# Changing a nanobody against a Neisseriaceae phage tail assembly protein

The surface this nanobody covers on its target, a phage tail assembly protein from Neisseriaceae, consists mostly of strands and their adjoining loops, with a little helix. Structures and effects on binding alike come from computation here, not from experiment.

Target sequence: MAKLKFQPNPTFKLLVSVPIAGQLEDEEVTFTVKYLTRKQLGEMVEKADESLYDYLCRSLKYLVVGWDLDVEFNEQNLDILLDNYPQIPERFKDKYLKEYLGNAEKN

Starting nanobody: QVQLQESGGGLVQPGGSLRLSCSASGSSLSDYDTGWYRQALGKQRELVANIYTKGNTNYIDSVKGRFTISRDNAKNMVYLQMNSLKPEDTAVYFCNAEDPKSSRSSSGDQYWGQGTQVTVSS

Predicted structure:
């Protein structure tokens, strides 16, 4: 019996782990993120003279539509989170691509 | 497995209000992240609002301040109160439940209702 949906779910959950200084275990944040089509992914490109970090933050802000943190999800709180944990943008992008492309979990 | 049924859609004038209801059977909604999505004609289905198992809520920018999601665990219901409706809110609205305990991927099983039409026009 085929299980492939013709239209993918419009969002999915993305678990991003963050190492904490002085802590053995990583902490996790769960984002609710947009599922982008191949065409939409192709439209996400770095701007001239944009740093990689700024691109990764802008990309994250475009993709994220919610989170499981105890504070309200909004742009101001997202800016605070990314400033407090600058490891998140790169880990987010790596995790998004792994989930989108069918990931290393199957290895 | 959870089964979802929406109700409360209809035709309203701009500035009007509607309350959507979603009843669940087969499982307790308290075990799921639940939410409302909408799909306008010719567009992709998009998130509108969701409520996590912990009770915290999330809204897309275009509905903040106008829509309120709530859940009644005793009745196994999730609601969307829609105020100050605009023509751009016209869509089929779907109830969604997602298992927050993803097994091998971040995207766990998602369950959908059949949808209820909301039309905002003069």
């Amino acid at each position: 019996m085929a299980k492939l949906k013709f239209q993918p779910n419009p969002t999915f959950k993305l678990l991003v782990s963050v190492p904490i200084a002085g802590q053995l275990e990583d902490e996790e944040v769960t984002f609710t993120v947009k599922y982008l089509t191949r065409k939409q992914l192709g439209e996400m490109v770095e701007k001239a003279d944009e740093s990689l970090y700024d691109y990764l933050c802008r990309s994250l802000k475009y993709l994220v539509v919610g989170w499981d943190l105890d504070v309200e999800f909004n742009e101001q709180n997202l800016d605070i989170l990314l400033d407090n944990y600058p490891q998140i943008p790169e880990r987010f992008k790596d995790k998004y691509l792994k989930e989108y492309l069918g990931n290393a979990e199957k290895n | 497995q959870v089964q979802l049924q929406e109700s409360g859609g209809g035709l309203v004038q701009p500035g009007g209000s509607l309350r959507l209801s979603c009843s669940a059977s087969g499982s307790s909604l308290s075990d799921y992240d639940t939410g409302w999505y909408r799909q306008a004609l010719g567009k992709q289905r998009e998130l509108v609002a969701n409520i996590y198992t912990k009770g915290n809520t999330n809204y897309i920018d275009s509905v903040k301040g106008r829509f309120t999601i709530s859940r009644d665990n005793a009745k196994n219901m999730v609601y969307l109160q829609m105020n100050s409706l605009k023509p751009e809110d016209t869509a089929v609205y779907f109830c969604n439940a997602e298992d927050p305990k993803s097994s091998r991927s971040s995207s766990g099983d998602q369950y959908w209702g059949q949808g209820t039409q909301v039309t905002v026009s003069s």

Numbering runs sequentially along each chain, without an antibody scheme. At the start, binder D33 and E98 form salt bridges with target K13, CDR2 lies along target V65 to L69, and the framework meets target N9 to T11. Each candidate is built on the incumbent, the best design so far.

## N58→M and S106→E

Binder N58 hydrogen-bonds to the backbone of target V65, while S106 in CDR3 has no lasting contact. Predicted binding is much weaker with these changes, and the nanobody cannot be placed reliably. Losing the amide's hydrogen bond may matter, but the two effects cannot be separated.

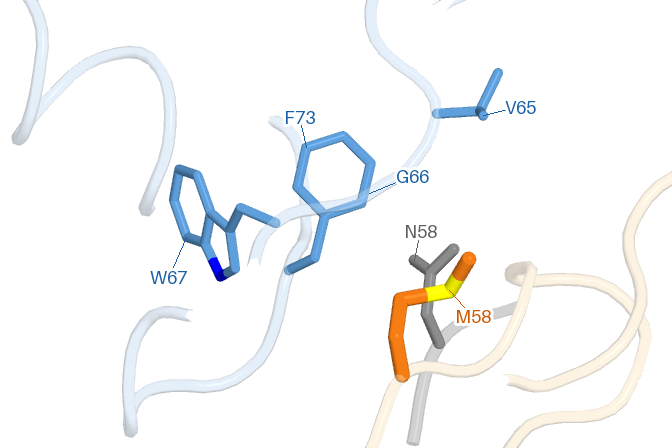
N58→M near target V65, G66 and W67, with the old side chain gray, the new one orange and target residues blue. Throughout, dashed lines are the polar contacts of just the one model drawn; only those that persist from model to model count as bonds in the text.

## S106→R

This candidate changes only the binder's unengaged S106. Predicted binding is essentially unchanged, so the starting design stays. The arginine rests against target G102, a contact that apparently adds little.

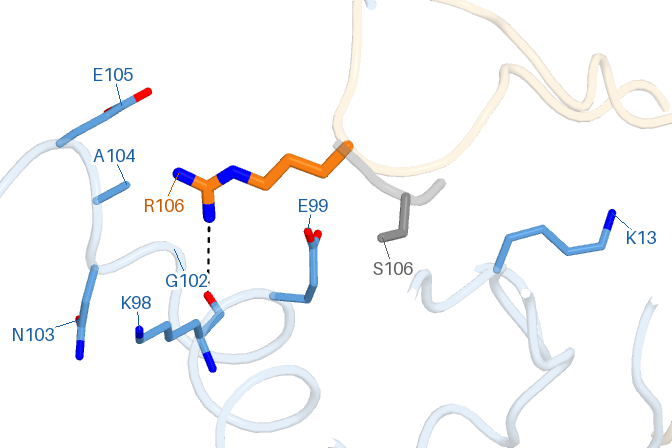
S106→R near target E99, G102 and N103.

## Y52→I, N58→G and R104→Q

Binder Y52 hydrogen-bonds to target T32 and the W67 backbone, and lies against W67 and D68. Binder N58 holds the target's V65 backbone; R104 in CDR3 has no regular partner. The trio comes out far behind in the prediction. No dependable binding geometry emerges, perhaps because two CDR2 hydrogen-bonding side chains go at once.

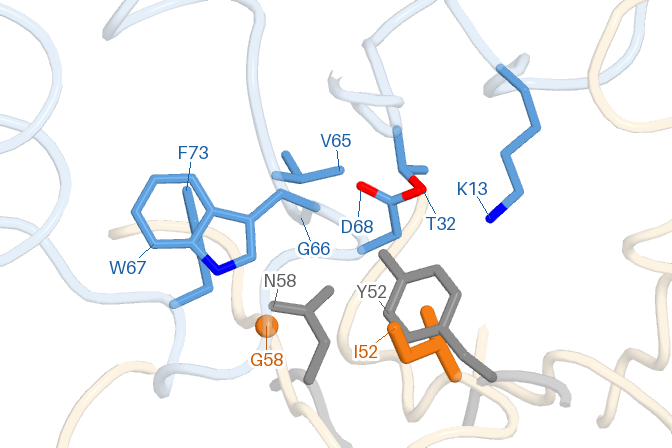
Y52→I and N58→G near target T32, V65, W67 and D68.

## E98→D, P100→Y and S107→Q

Of these CDR3 residues, only E98 engages the target, through its salt bridge to K13. The changes are predicted to strengthen binding, and all three enter the incumbent.

D98 keeps the bridge, Q107 finds no steady partner, and Y100 lies across target K13, L15 and T30. Binder N50 and N56 gain hydrogen bonds to target T32 and the D68 backbone, respectively, while binder Q44 loses its bond to target Q40. A broad ring plausibly suits the leucine and the lysine's hydrocarbon stem, though this candidate cannot assign the credit.

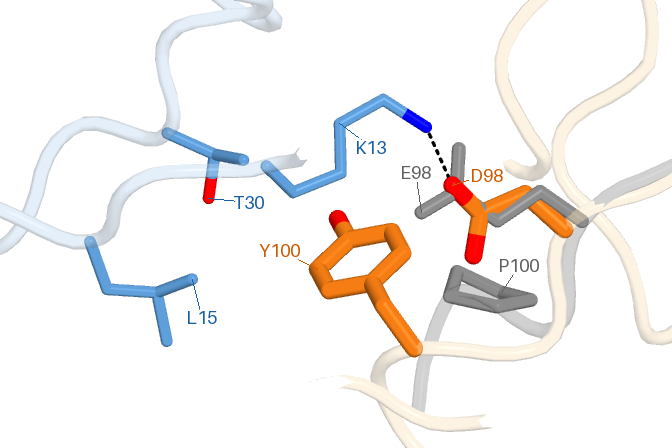
P100→Y and E98→D beside target K13, L15 and T30.

## D33→E, Y52→I and D98→G

Binder D33 and D98 both pair with target K13, and binder Y52 spans target T32, W67 and D68. This combination is computed to be unfavorable. The nanobody shifts: E33 keeps its bridge, G98 makes none, and I52 touches only target D68. Binder K54 also loses a salt bridge to that aspartate. Removing one of target K13's acidic partners may contribute.

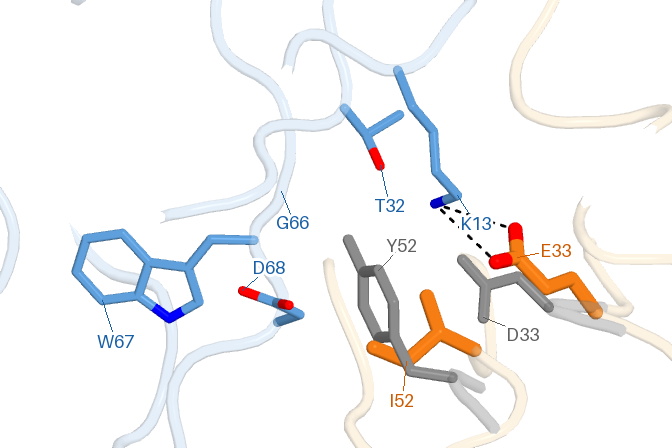
Y52→I and D33→E near target K13, T32 and D68.

## Y52→E

Here the binder's tyrosine alone is replaced, at its seat against target T32, W67 and D68. The change is predicted to destabilize the complex greatly. E52 forms a salt bridge with target K13, but the ring's contacts vanish, as do the links from binder N50 to target T32 and binder K54 to target D68. The new ion pair probably cannot repay that disruption.

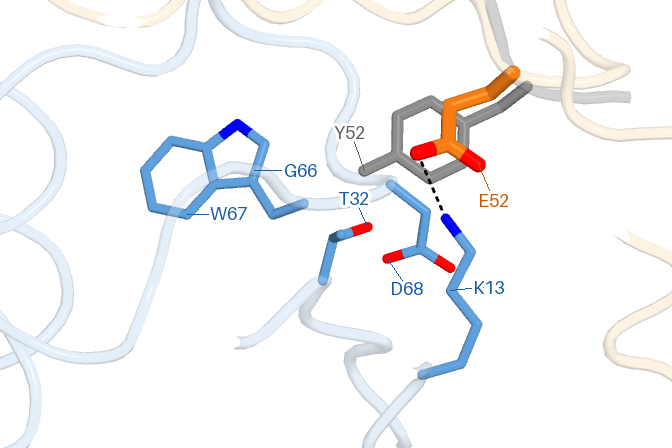
Y52→E among target K13, T32, W67 and D68.

## Y52→R

The same tyrosine, with its hydrogen bonds to target T32 and W67, now gives way to a positive residue. Predicted binding is again much weaker. R52 retains the W67 backbone bond and D68 packing, yet binder N50 and K54 lose the same links. Since both signs fare poorly, charge here may disturb the surrounding polar network.

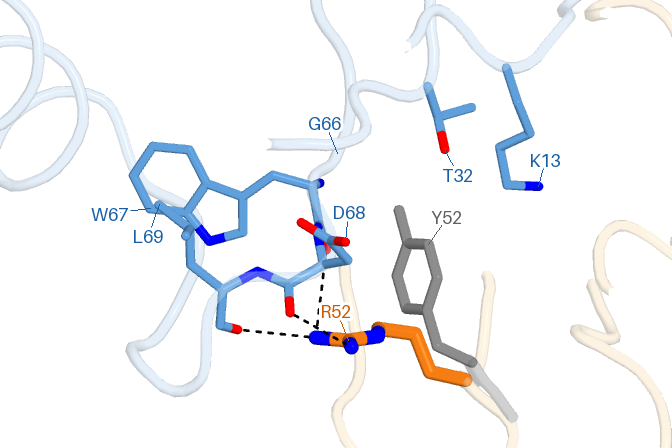
Y52→R beside target T32, W67 and D68.

## D33→K, Y52→N and N58→K

Binder D33 pairs with target K13, while the two CDR2 residues hold the target backbone at W67 and V65. The candidate falls far behind in the prediction and has no trustworthy placement. Repulsion between binder K33 and target K13 is one reasonable suspect.

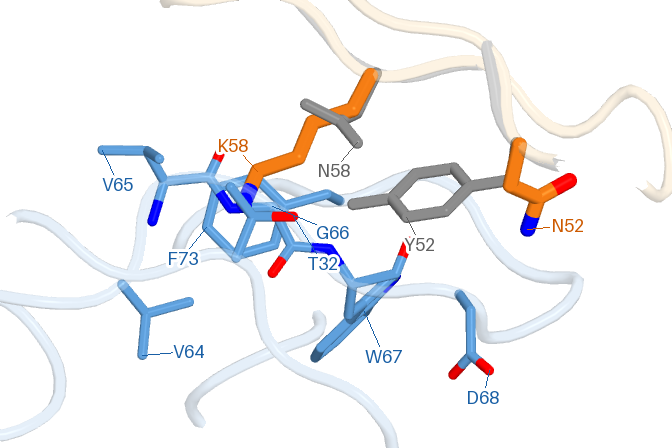
Y52→N and N58→K, overlaid on the earlier pose, near target T32, V65 and W67.

## Y52→D and Y100→F

Binder Y52 sits against target T32, W67 and D68, and binder Y100 covers target K13, L15 and T30. Changing both is predicted to weaken binding. F100 preserves its packing, whereas D52 only grazes target D68, and binder N50, K54 and N56 lose polar contacts. That points toward position 52, without isolating it.

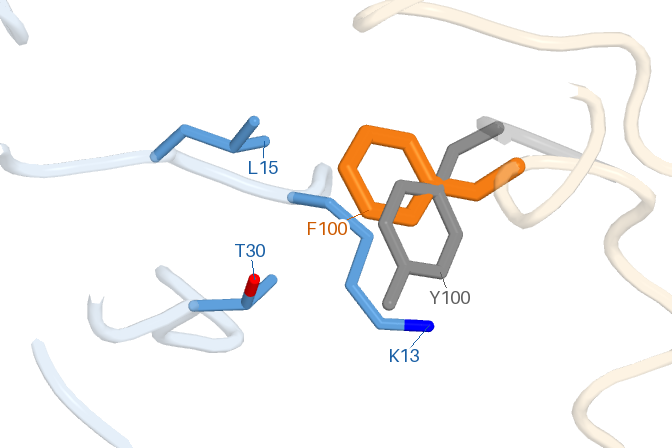
Y100→F against target K13, L15 and T30.

## N56→V

Binder N56 touches target D68 and hydrogen-bonds to the backbone of D68 and L69. Valine comes out ahead in the prediction and joins the incumbent.

V56 nestles against both loop residues. Binder K54 adds packing and a backbone hydrogen bond at target D68, and binder N58 moves its backbone bond from target V65 to W67. A compact nonpolar side chain may let CDR2 settle so that its neighbors make up for the lost hydrogen bonds.

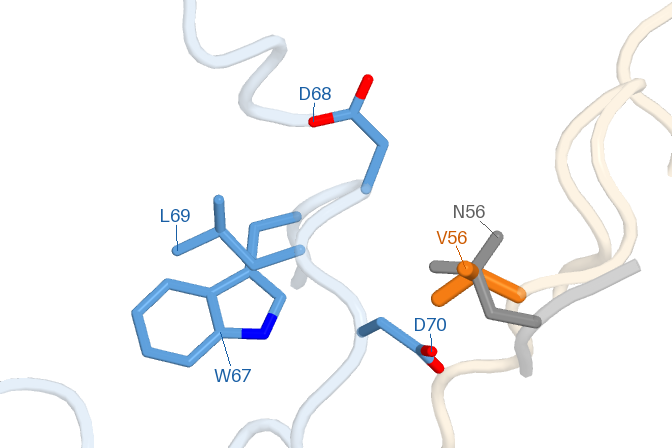
N56→V beside target D68, L69 and D70.

## Y100→P

Binder Y100, now resting on target K13 and L15, returns to proline. The reversal is computed to be strongly unfavorable. P100 makes no lasting contact and the nanobody shifts; binder S103 reaches target K13, but binder R45 leaves target P10. This single change supports the tyrosine's importance, probably through packing, although proline may also constrain the loop.

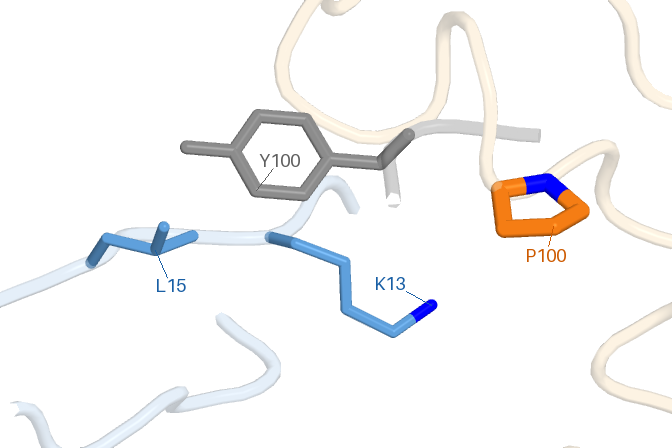
Y100→P near target K13 and L15.

## K54→D and V56→M

Binder K54 grips target D68 by salt bridge, backbone hydrogen bond and packing, while binder V56 touches target D68 and L69. Predicted binding is weaker for this pair. D54 disengages and M56 reaches target D70 instead. Repulsion between aspartates is a likely factor, and methionine may be too long for valine's place.

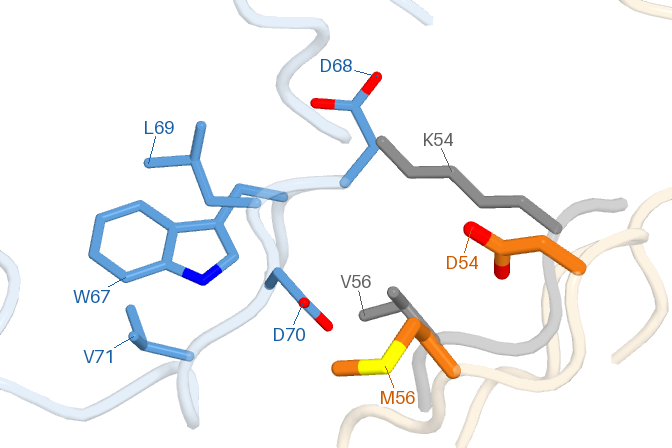
V56→M and K54→D along target D68, L69 and D70.

## K54→N and D98→E

Both binder residues form salt bridges, K54 with target D68 and D98 with target K13. The changes are predicted to weaken binding sharply, leaving the arrangement of the complex uncertain. Glutamate at 98 makes its bridge in the starting design, so losing the lysine seems the likelier cause.

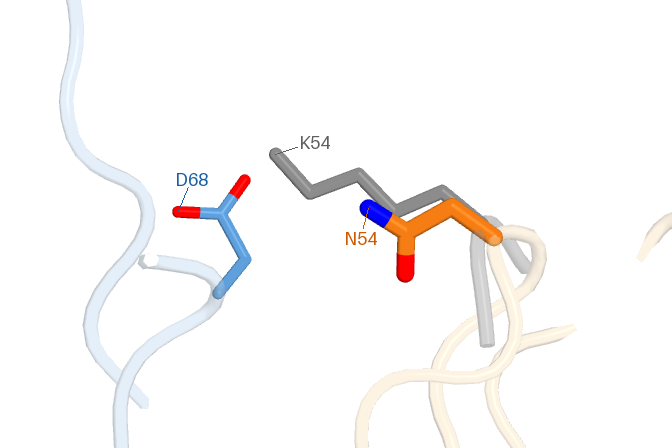
K54→N, overlaid on the earlier pose, beside target D68.

## N50→Y and Y100→H

Binder N50 hydrogen-bonds to target T32, and binder Y100 covers target K13 and L15. The prediction is about level, and the incumbent stays. Y50 packs against and hydrogen-bonds to target K13, while H100 keeps only the K13 contact. Gains and losses may be cancelling.

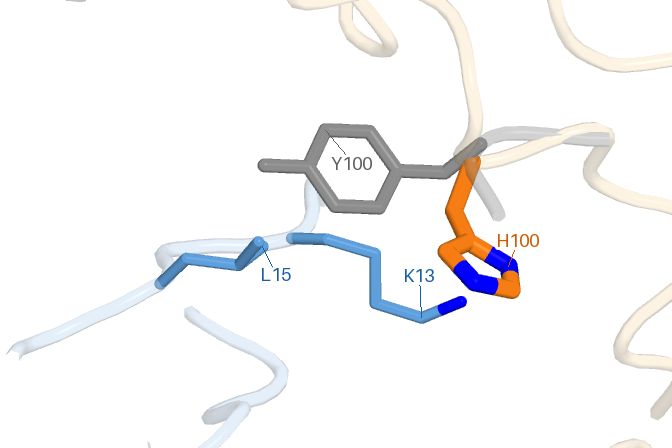
Y100→H near target K13 and L15.

## D33→E, V56→P and Y100→H

Binder D33 and Y100 both touch target K13, the ring also reaching L15, and binder V56 meets target D68 and L69. Together the changes are computed to be highly unfavorable. E33 keeps its contacts, but P56 loses target L69, H100 disengages, and binder K54 loses its backbone bond. Proline may distort CDR2 just as CDR3 loses packing.

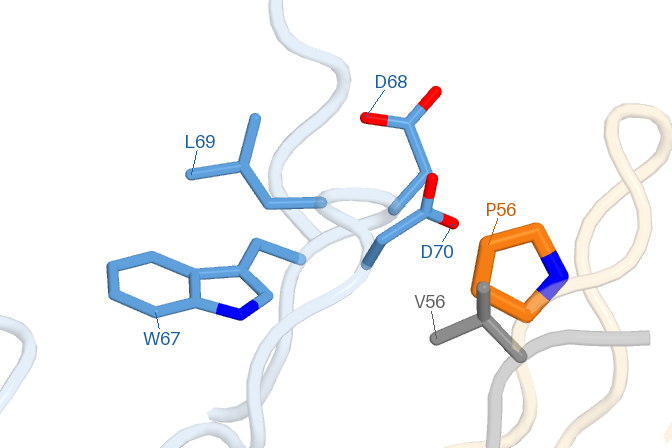
V56→P beside target W67, D68 and L69.

## Y52→L and S105→P

Binder Y52 lies against target K13, W67 and D68, with hydrogen bonds to T32 and the W67 backbone. S105 in CDR3 has no steady partner. This pair is predicted to stabilize the complex, and both changes are carried forward.

L52 touches only target D68, P105 stays unengaged, and some contacts elsewhere disappear, so the contacts do not explain the gain. Leucine may fit without upsetting binder N50 and K54, or proline may stiffen CDR3 usefully; neither is tested alone.

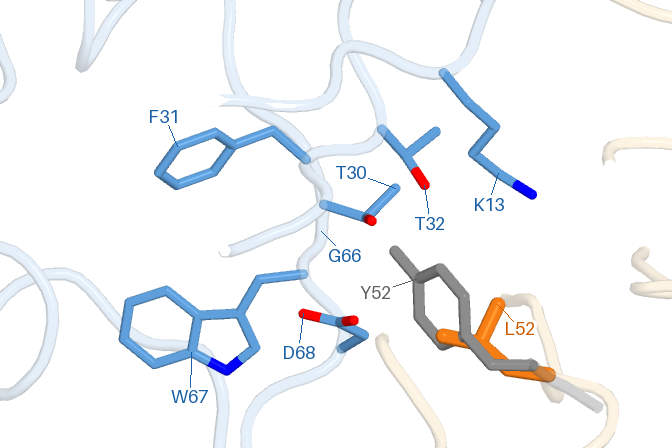
Y52→L among target K13, T32, W67 and D68.

## Y100→P, S103→Y and Q107→G

In this incumbent, binder Y100 rests on target K13 and T30, binder Q107 also touches that lysine, and binder S103 is free. The candidate comes out behind in the prediction. P100 and G107 lose hold, and Y103 merely brushes target E99, which probably cannot replace the packing around target K13.

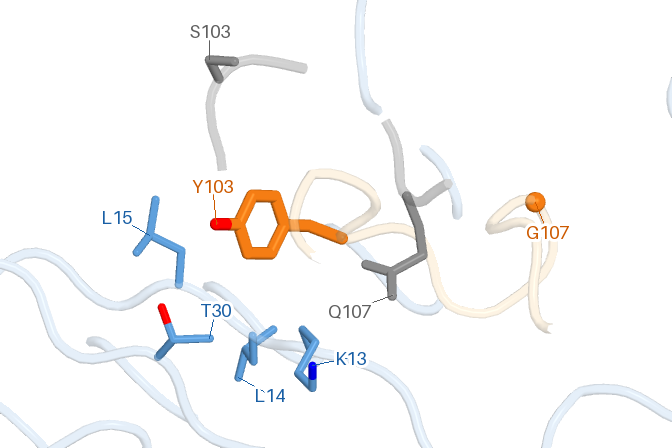
Q107→G and S103→Y near target K13, L15 and T30, with the old binder overlaid on the new pose.

## The resulting design and what the target wants

The best design overall carries Y52→L, N56→V, E98→D, P100→Y, S105→P and S107→Q. Its predicted binding is much stronger than the start's, and its interface is modelled with confidence.

Final nanobody: QVQLQESGGGLVQPGGSLRLSCSASGSSLSDYDTGWYRQALGKQRELVANILTKGVTNYIDSVKGRFTISRDNAKNMVYLQMNSLKPEDTAVYFCNADDYKSSRPSQGDQYWGQGTQVTVSS

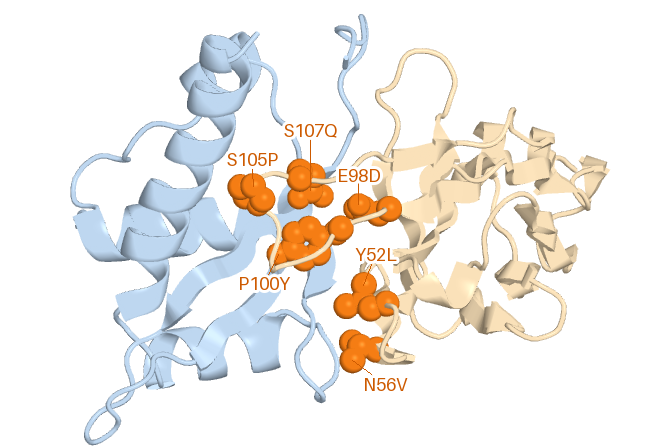
The whole final complex, with the target pale blue, the binder pale orange and side chains that differ from the start as orange spheres.

The predictions favor surrounding target K13 with acids at binder 33 and 98 and an aromatic ring at 100, where tyrosine has the best support. At target D68, they favor lysine at binder 54, compact nonpolar valine at 56, and an uncharged residue such as leucine or tyrosine at 52. Binder N50 and N58 add hydrogen bonds to target T32 and the W67 backbone. Binder Y37, R45, Q110 and W112 cover target N9 to T11, though no candidate tests them.

The clearest things to avoid, by these predictions, are charge at binder 52 and proline at 100. Combined changes also argue, less directly, against removing the acids at 33 and 98, replacing K54 or N58, and putting methionine or proline at 56.